Scientist: The target is a DUF982 domain-containing protein from Achromobacter, with this sequence: MRSIPHADAIAFRGQLASFEFPSTARDARQAARTWFEAAPDMSPAQYRDQLFIEHCKGKADSPLERRIRRDAFKQAFALAMGHIVVEEARLHALPA

The starting antibody Fv is: VH: EVQLQESGPSLVKPSQTLSLTCSVTGDSITNHSWSWIRKFPGNKLEYMGYIGKFGYTDYHPSLKSRISITRDTSKNQHYLQLSSVTTEDTATYYCANVDRGYWGEGTLVTVSA VL: DIVLTQSPATLSVTPGDSVSLSCRASQSVLPVLHWYQQKSHESPRLLIKYASIRVSGIPSRFSGSGSGTDFTLSINSVETEDFGMYFCQQAWSTPYTFGGGTKLEIK

This is the structural model for those sequences.
Amino acid sequence: MRSIPHADAIAFRGQLASFEFPSTARDARQAARTWFEAAPDMSPAQYRDQLFIEHCKGKADSPLERRIRRDAFKQAFALAMGHIVVEEARLHALPA
Amino acid sequence: EVQLQESGPSLVKPSQTLSLTCSVTGDSITNHSWSWIRKFPGNKLEYMGYIGKFGYTDYHPSLKSRISITRDTSKNQHYLQLSSVTTEDTATYYCANVDRGYWGEGTLVTVSA
Amino acid sequence: DIVLTQSPATLSVTPGDSVSLSCRASQSVLPVLHWYQQKSHESPRLLIKYASIRVSGIPSRFSGSGSGTDFTLSINSVETEDFGMYFCQQAWSTPYTFGGGTKLEIK
């Protein structure tokens, strides 16, 4: 009996991890905003992965906890990028 | 406003090094990342690589052994060198800042004996 | 490499028609996808950045949508100056890549 398609299972785990790791979600949102505002000398995917490594410094995660935290960071980064784009689109539409 | 202009030879022989210059006016090249992009016959675009605000470079893996992107901040120019060219390197070459949509006019380079 | 597949390859329309151009990525590029127009013997012109942000000076008949892997450029009421090539480009992960293009031509 199949329960959840692979793609749906990844999204489900990411949502659950965001609720359990609020500081991870917060740092991911800040990383997305920083990349968008500062336009560093790296791709957004590279920057996300670099900032996840920095976020994890000093955390004694098990391998499972680290995977869950990574999924939470990636999902929060992706959602933040989407929100930033919507915010930017609204600001460009406003009259001066 | 920011303007980009490619310059260099329009004809290069096989096995030689293709060298192009991008001259930028209207802004300092240290404020942006700058890319080289080429368009092959048949409308295929290939991103070749870039040089960043702080001089970091990144190259397409298929070109890494024969590409070099450099800059001279005092001249506000950046440069492309592509070594060991073949006829498959015939293309129109553009310099660009893709994030801000600034593109040069492009220069056609033909590789032919 | 992230492959961008554009469809259709050619789209024939009459001025005044509204059209949608598709770009599908082989893996998620989030909203970090840009749309370009290129006419013969011209440089590419950036229309839409980050999937949905219209660049200053681009007519409001152009709009973009999508996220992840499926993206659409829409042109409401095509004008004669709009005919030409349209490319999507991802800037999410290196090497950055372009789609194969859609030619918008007069019917």

Colleague: Every structure and binding effect we discuss is predicted by a model, and none is an experimental measurement.

Scientist: With residues numbered sequentially along each chain, the first candidate combines heavy Phe54 to Leu in CDR-H2 and light Ser52 to Gly in CDR-L2. How does it fare?

Colleague: Predicted affinity is lower, so the starting design remains the baseline. Heavy Phe54 rests against target Asp41 and hydrogen-bonds to it through the backbone, whereas Leu only grazes it. Heavy Lys53 also loses its hydrogen bond to the backbone of target Ala38. At light 52, a faint contact with target Val85 gives way to one with Ala89. The heavy-chain losses look the likelier cause, but neither replacement is tested alone.

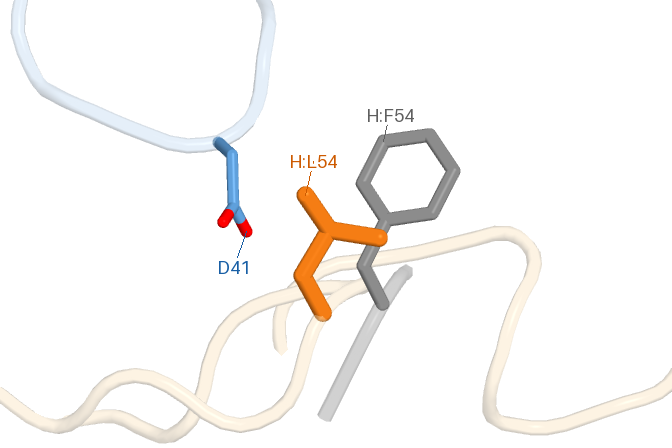
Heavy Phe54 to Leu beside target Asp41, with the old side chain gray, the new one orange and the target blue. Dashes in these pictures mark polar contacts in a single prediction; a bond that most other predictions lack is treated as absent in the text.

Scientist: What about light Ser52 to Leu by itself?

Colleague: That gives higher predicted affinity and becomes the baseline. Serine hardly reaches target Val85, while leucine packs against both Val85 and Val86. These helical valines offer a nonpolar surface, which probably suits a longer aliphatic side chain better than a small hydroxyl.

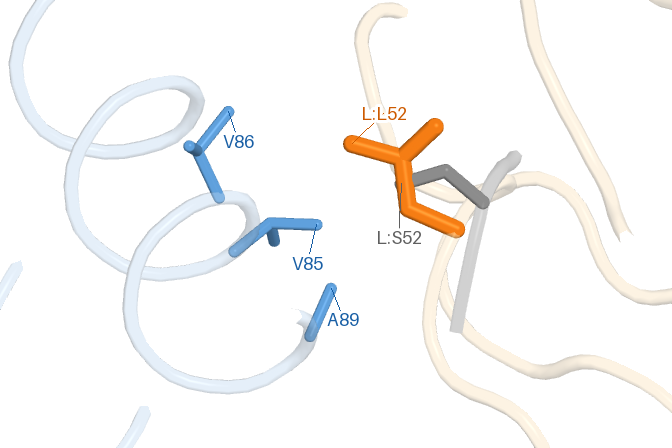
Light Ser52 to Leu, with target Val85, Val86 and Ala89.

Scientist: What does light Thr94 to Gln do in CDR-L3?

Colleague: It lowers predicted affinity, and threonine stays. Both side chains just brush target Ser43 and Gln46, so the contacts don't explain the drop.

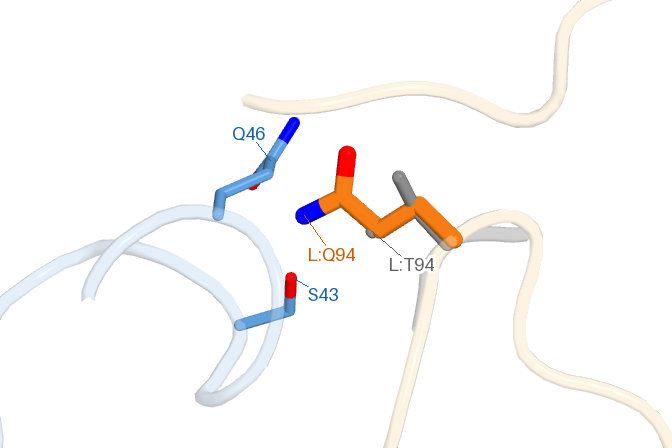
Light Thr94 to Gln near target Ser43 and Gln46.

Scientist: And heavy Gly52 to Leu together with heavy Tyr56 to Trp, both in CDR-H2?

Colleague: Predicted affinity is far lower, and neither is kept. In the baseline, heavy Gly52 skims target Asp41 and heavy Tyr56 lies against it. The candidate has no reliable modelled placement, so its contacts are unknown. Extra bulk may crowd this target loop, though either replacement could be responsible.

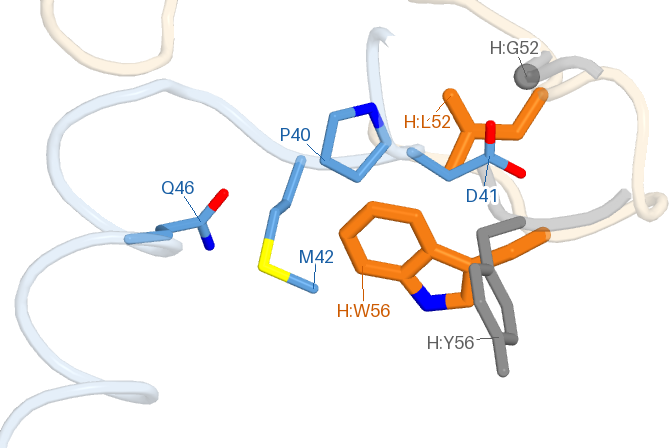
Heavy Gly52 to Leu and Tyr56 to Trp, overlaid on the baseline pose, with target Pro40, Asp41, Met42 and Gln46.

Scientist: How does light Tyr50 to Lys, in CDR-L2, compare with the baseline?

Colleague: It comes out far lower in predicted affinity, so tyrosine remains. The ring sits against target Trp35, Phe36 and Val85, an aromatic and aliphatic patch. With lysine, the binding arrangement is uncertain. A flexible, charged chain is presumably a poor substitute for a flat ring on that surface.

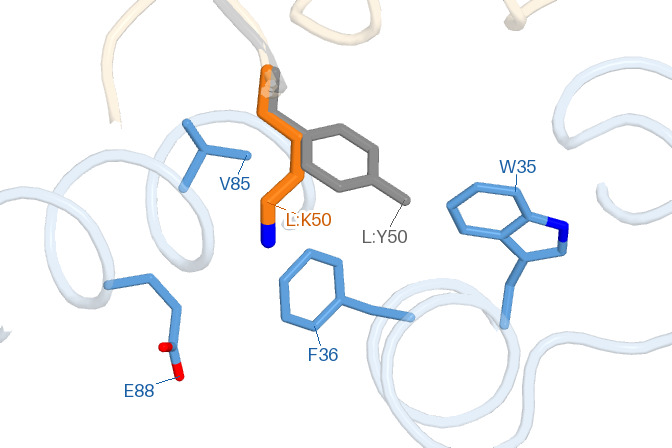
Light Tyr50 to Lys, superimposed on the baseline pose, with target Trp35, Phe36, Val85 and Glu88.

Scientist: What happens with light Leu52 to Trp?

Colleague: Predicted affinity is much lower, and the baseline keeps leucine. Tryptophan meets the same target Val85 and Val86. There are even new contacts, between light Pro31 and target Gly82 and between light Trp92 and target Met81. None of that accounts for the loss. The large ring may fit less comfortably, but that is a guess.

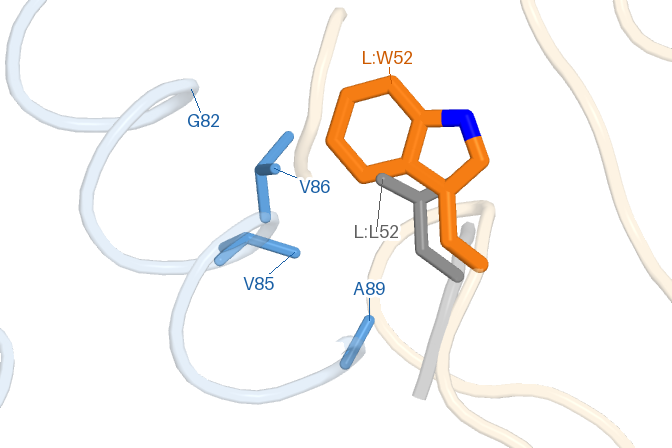
Light Leu52 to Trp, with target Gly82, Val85, Val86 and Ala89.

Scientist: This candidate pairs heavy Gly52 to Ala with light Tyr96 to Pro in CDR-L3. What is the result?

Colleague: Far lower predicted affinity, so both are set aside. The baseline has heavy Gly52 at the edge of target Asp41 and light Tyr96 against target Ser43, but the candidate cannot be placed with confidence. Proline removes the aromatic ring and restricts the backbone, while alanine adds a methyl where space may be tight. Their effects can't be separated here.

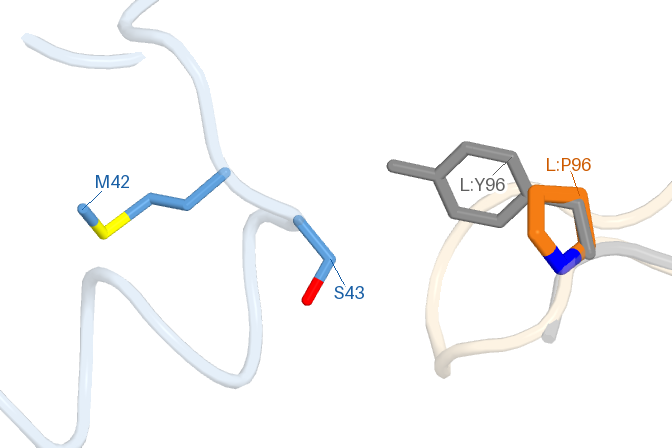
Light Tyr96 to Pro, overlaid on the baseline pose, with target Met42 and Ser43.

Scientist: And light Pro31 to Val, in CDR-L1?

Colleague: Predicted affinity is higher, and light Val31 joins light Leu52 in the baseline. Proline and valine both contact target Met81 and Val85, so no new partner explains the gain. Valine might fit that nonpolar surface more closely, or let the loop relax.

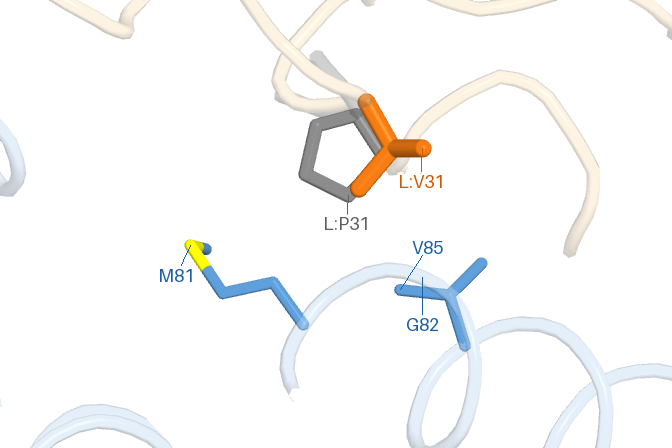
Light Pro31 to Val, with target Met81, Gly82 and Val85.

Scientist: What comes of light Arg54 to Ser, in CDR-L2?

Colleague: Predicted affinity is about the same, and the baseline keeps arginine. Either residue makes only glancing contact with target His92, which suggests that arginine's length and charge contribute little here.

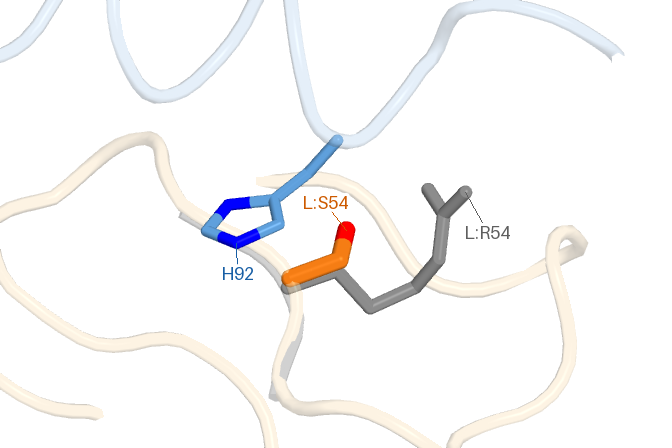
Light Arg54 to Ser near target His92.

Scientist: How about the neighbouring position, light Ile53 to Leu?

Colleague: That leaves predicted affinity essentially unchanged, so isoleucine stays. It lies along target Val85, Glu88, Ala89 and His92, and leucine retains all but His92. The two similarly sized hydrophobic side chains seem to do much the same job.

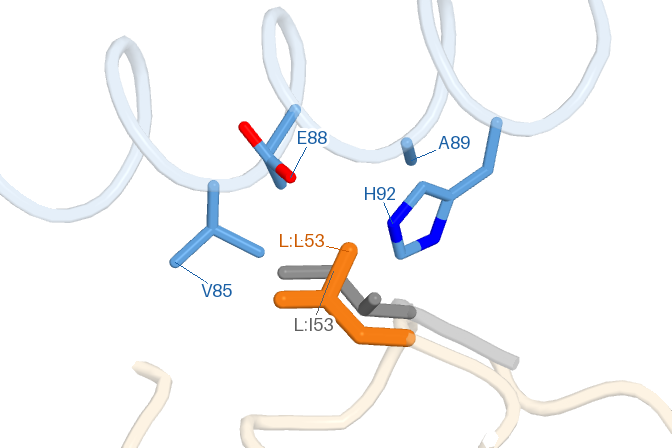
Light Ile53 to Leu, with target Val85, Glu88, Ala89 and His92.

Scientist: What about heavy Ser33 to Ile in CDR-H1, with heavy Gly55 to His in CDR-H2?

Colleague: The pair has higher predicted affinity, and both enter the baseline. Heavy Ser33 scarcely reaches target Asp41, whereas isoleucine packs against it. Heavy Gly55 also grazes Asp41, but histidine has no consistent target contact.

The surroundings shift too. Heavy Tyr50 gains packing against target Asp41 as heavy Phe54 loses it, and heavy Tyr56 now contacts target Met42 and hydrogen-bonds to Gln46. The heavy chain may sit better around this loop, but neither replacement can take the credit alone.

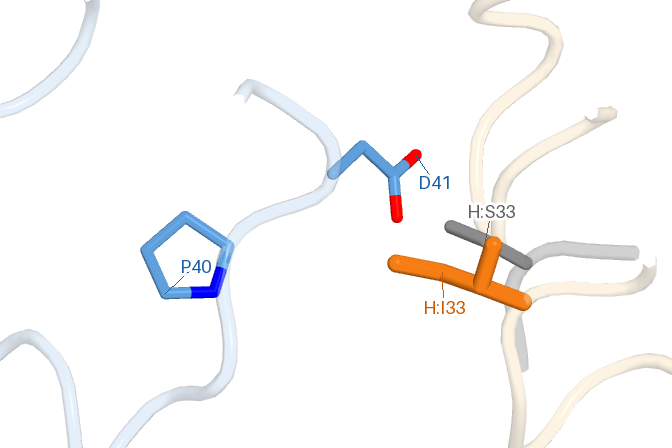
Heavy Ser33 to Ile beside target Pro40 and Asp41.

Scientist: From that baseline, what does heavy Tyr56 to Asp do?

Colleague: Predicted affinity ends up far lower, so tyrosine is retained. Aspartate still contacts target Asp41, but loses tyrosine's packing with Met42 and hydrogen bond to Gln46. It also brings a negative charge close to that of Asp41. Repulsion and shorter reach probably both matter.

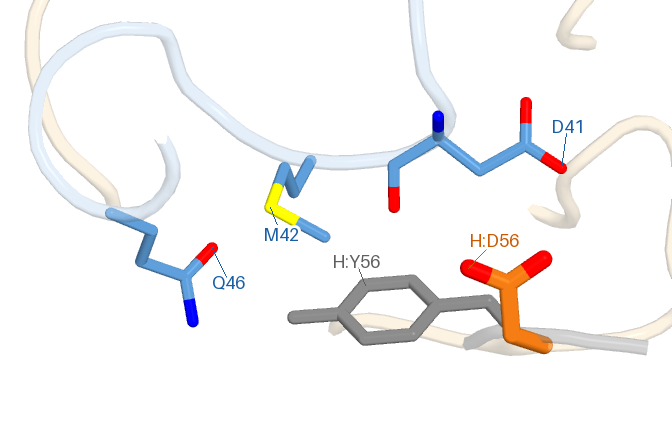
Heavy Tyr56 to Asp, with target Asp41, Met42 and Gln46.

Scientist: And light Ile53 to Leu, now with heavy Ile33 and His55 present?

Colleague: Predicted affinity again holds about level, and isoleucine remains. Leucine keeps target Val85, Glu88 and Ala89 and gives up His92 as before, reinforcing the inference that this contact is dispensable.

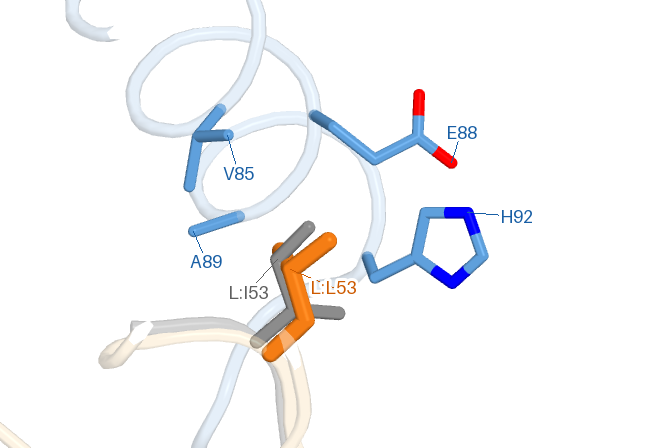
Light Ile53 to Leu on the updated baseline, with target Val85, Glu88, Ala89 and His92.

Scientist: How does light Trp92 to Phe fare in CDR-L3?

Colleague: Its predicted affinity is far lower, so tryptophan stays. Light Trp92 spans target Pro44, Ala45, Arg48 and Phe77, and its backbone hydrogen-bonds to that of Ala45. Phenylalanine yields no dependable pose. Its smaller ring may be unable to bridge these two helical stretches, in which case being aromatic is not enough.

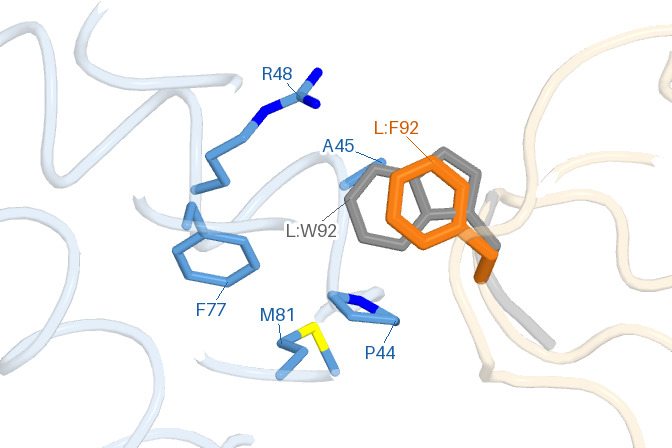
Light Trp92 to Phe, laid over the baseline pose, with target Pro44, Ala45, Arg48, Phe77 and Met81.

Scientist: What about light Tyr50 to Ser?

Colleague: Predicted affinity is much lower, and the baseline stands. In this baseline the tyrosine contacts target Phe36 and Val85, while serine keeps only Val85. Heavy Tyr56 also loses its packing with target Met42. Since lysine fares badly too, the ring itself is probably what this patch favors.

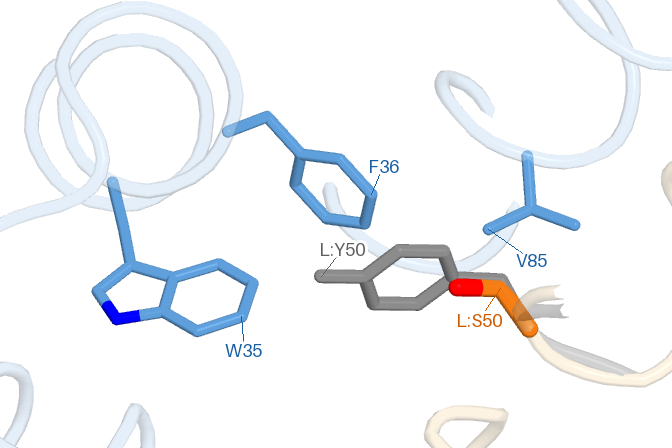
Light Tyr50 to Ser, with target Trp35, Phe36 and Val85.

Scientist: And heavy Gly52 to Asp?

Colleague: That makes predicted affinity far lower, so glycine is kept. Glycine lies just within reach of target Asp41, and with aspartate the complex has no trustworthy placement. Charge repulsion is plausible, but wouldn't explain the leucine and alanine candidates. A need for glycine's small size or backbone freedom fits all three, although only aspartate is tested alone.

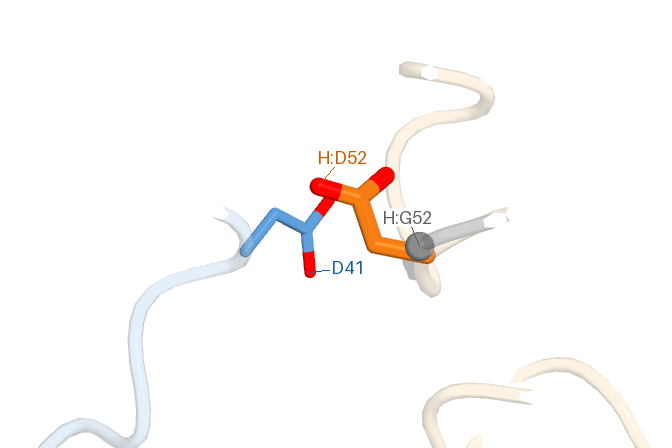
Heavy Gly52 to Asp, overlaid on the baseline pose, beside target Asp41.

Scientist: Which design is best overall?

Colleague: The one carrying light Ser52 to Leu, light Pro31 to Val, heavy Ser33 to Ile and heavy Gly55 to His. Its predicted affinity is far higher than the starting design's, and its interface is modelled with confidence. Its sequence is: VH: EVQLQESGPSLVKPSQTLSLTCSVTGDSITNHIWSWIRKFPGNKLEYMGYIGKFHYTDYHPSLKSRISITRDTSKNQHYLQLSSVTTEDTATYYCANVDRGYWGEGTLVTVSA VL: DIVLTQSPATLSVTPGDSVSLSCRASQSVLVVLHWYQQKSHESPRLLIKYALIRVSGIPSRFSGSGSGTDFTLSINSVETEDFGMYFCQQAWSTPYTFGGGTKLEIK

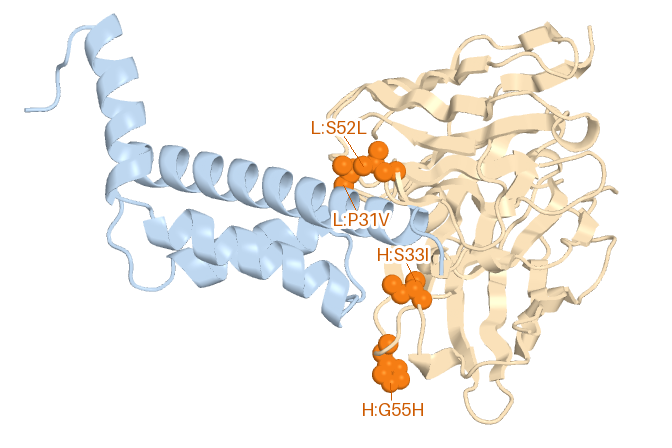
The whole final complex, with the target pale blue, the binder pale orange and the side chains that differ from the start as orange spheres.

Scientist: So what does this target want from a binder?

Colleague: The predictions favor medium-sized aliphatic side chains along the target helix bearing Met81, Val85, Val86 and Ala89: valine at light 31, leucine at light 52, and isoleucine or leucine at light 53. They also favor two aromatic anchors, light Tyr50 against target Phe36 and Val85, and light Trp92 across target Pro44, Ala45, Arg48 and Phe77.

Around target Asp41, the favored arrangement has packing from heavy Ile33, Tyr50 and Tyr56, a salt bridge from heavy Lys53, and backbone hydrogen bonds from heavy Lys53 and Phe54. Heavy Tyr56 also reaches target Met42 and Gln46, while support for heavy Ile33 comes only in company with His55.

The predictions argue against acidic residues near target Asp41, adding a side chain at heavy 52, tryptophan at light 52, glutamine at light 94, and shrinking either aromatic anchor.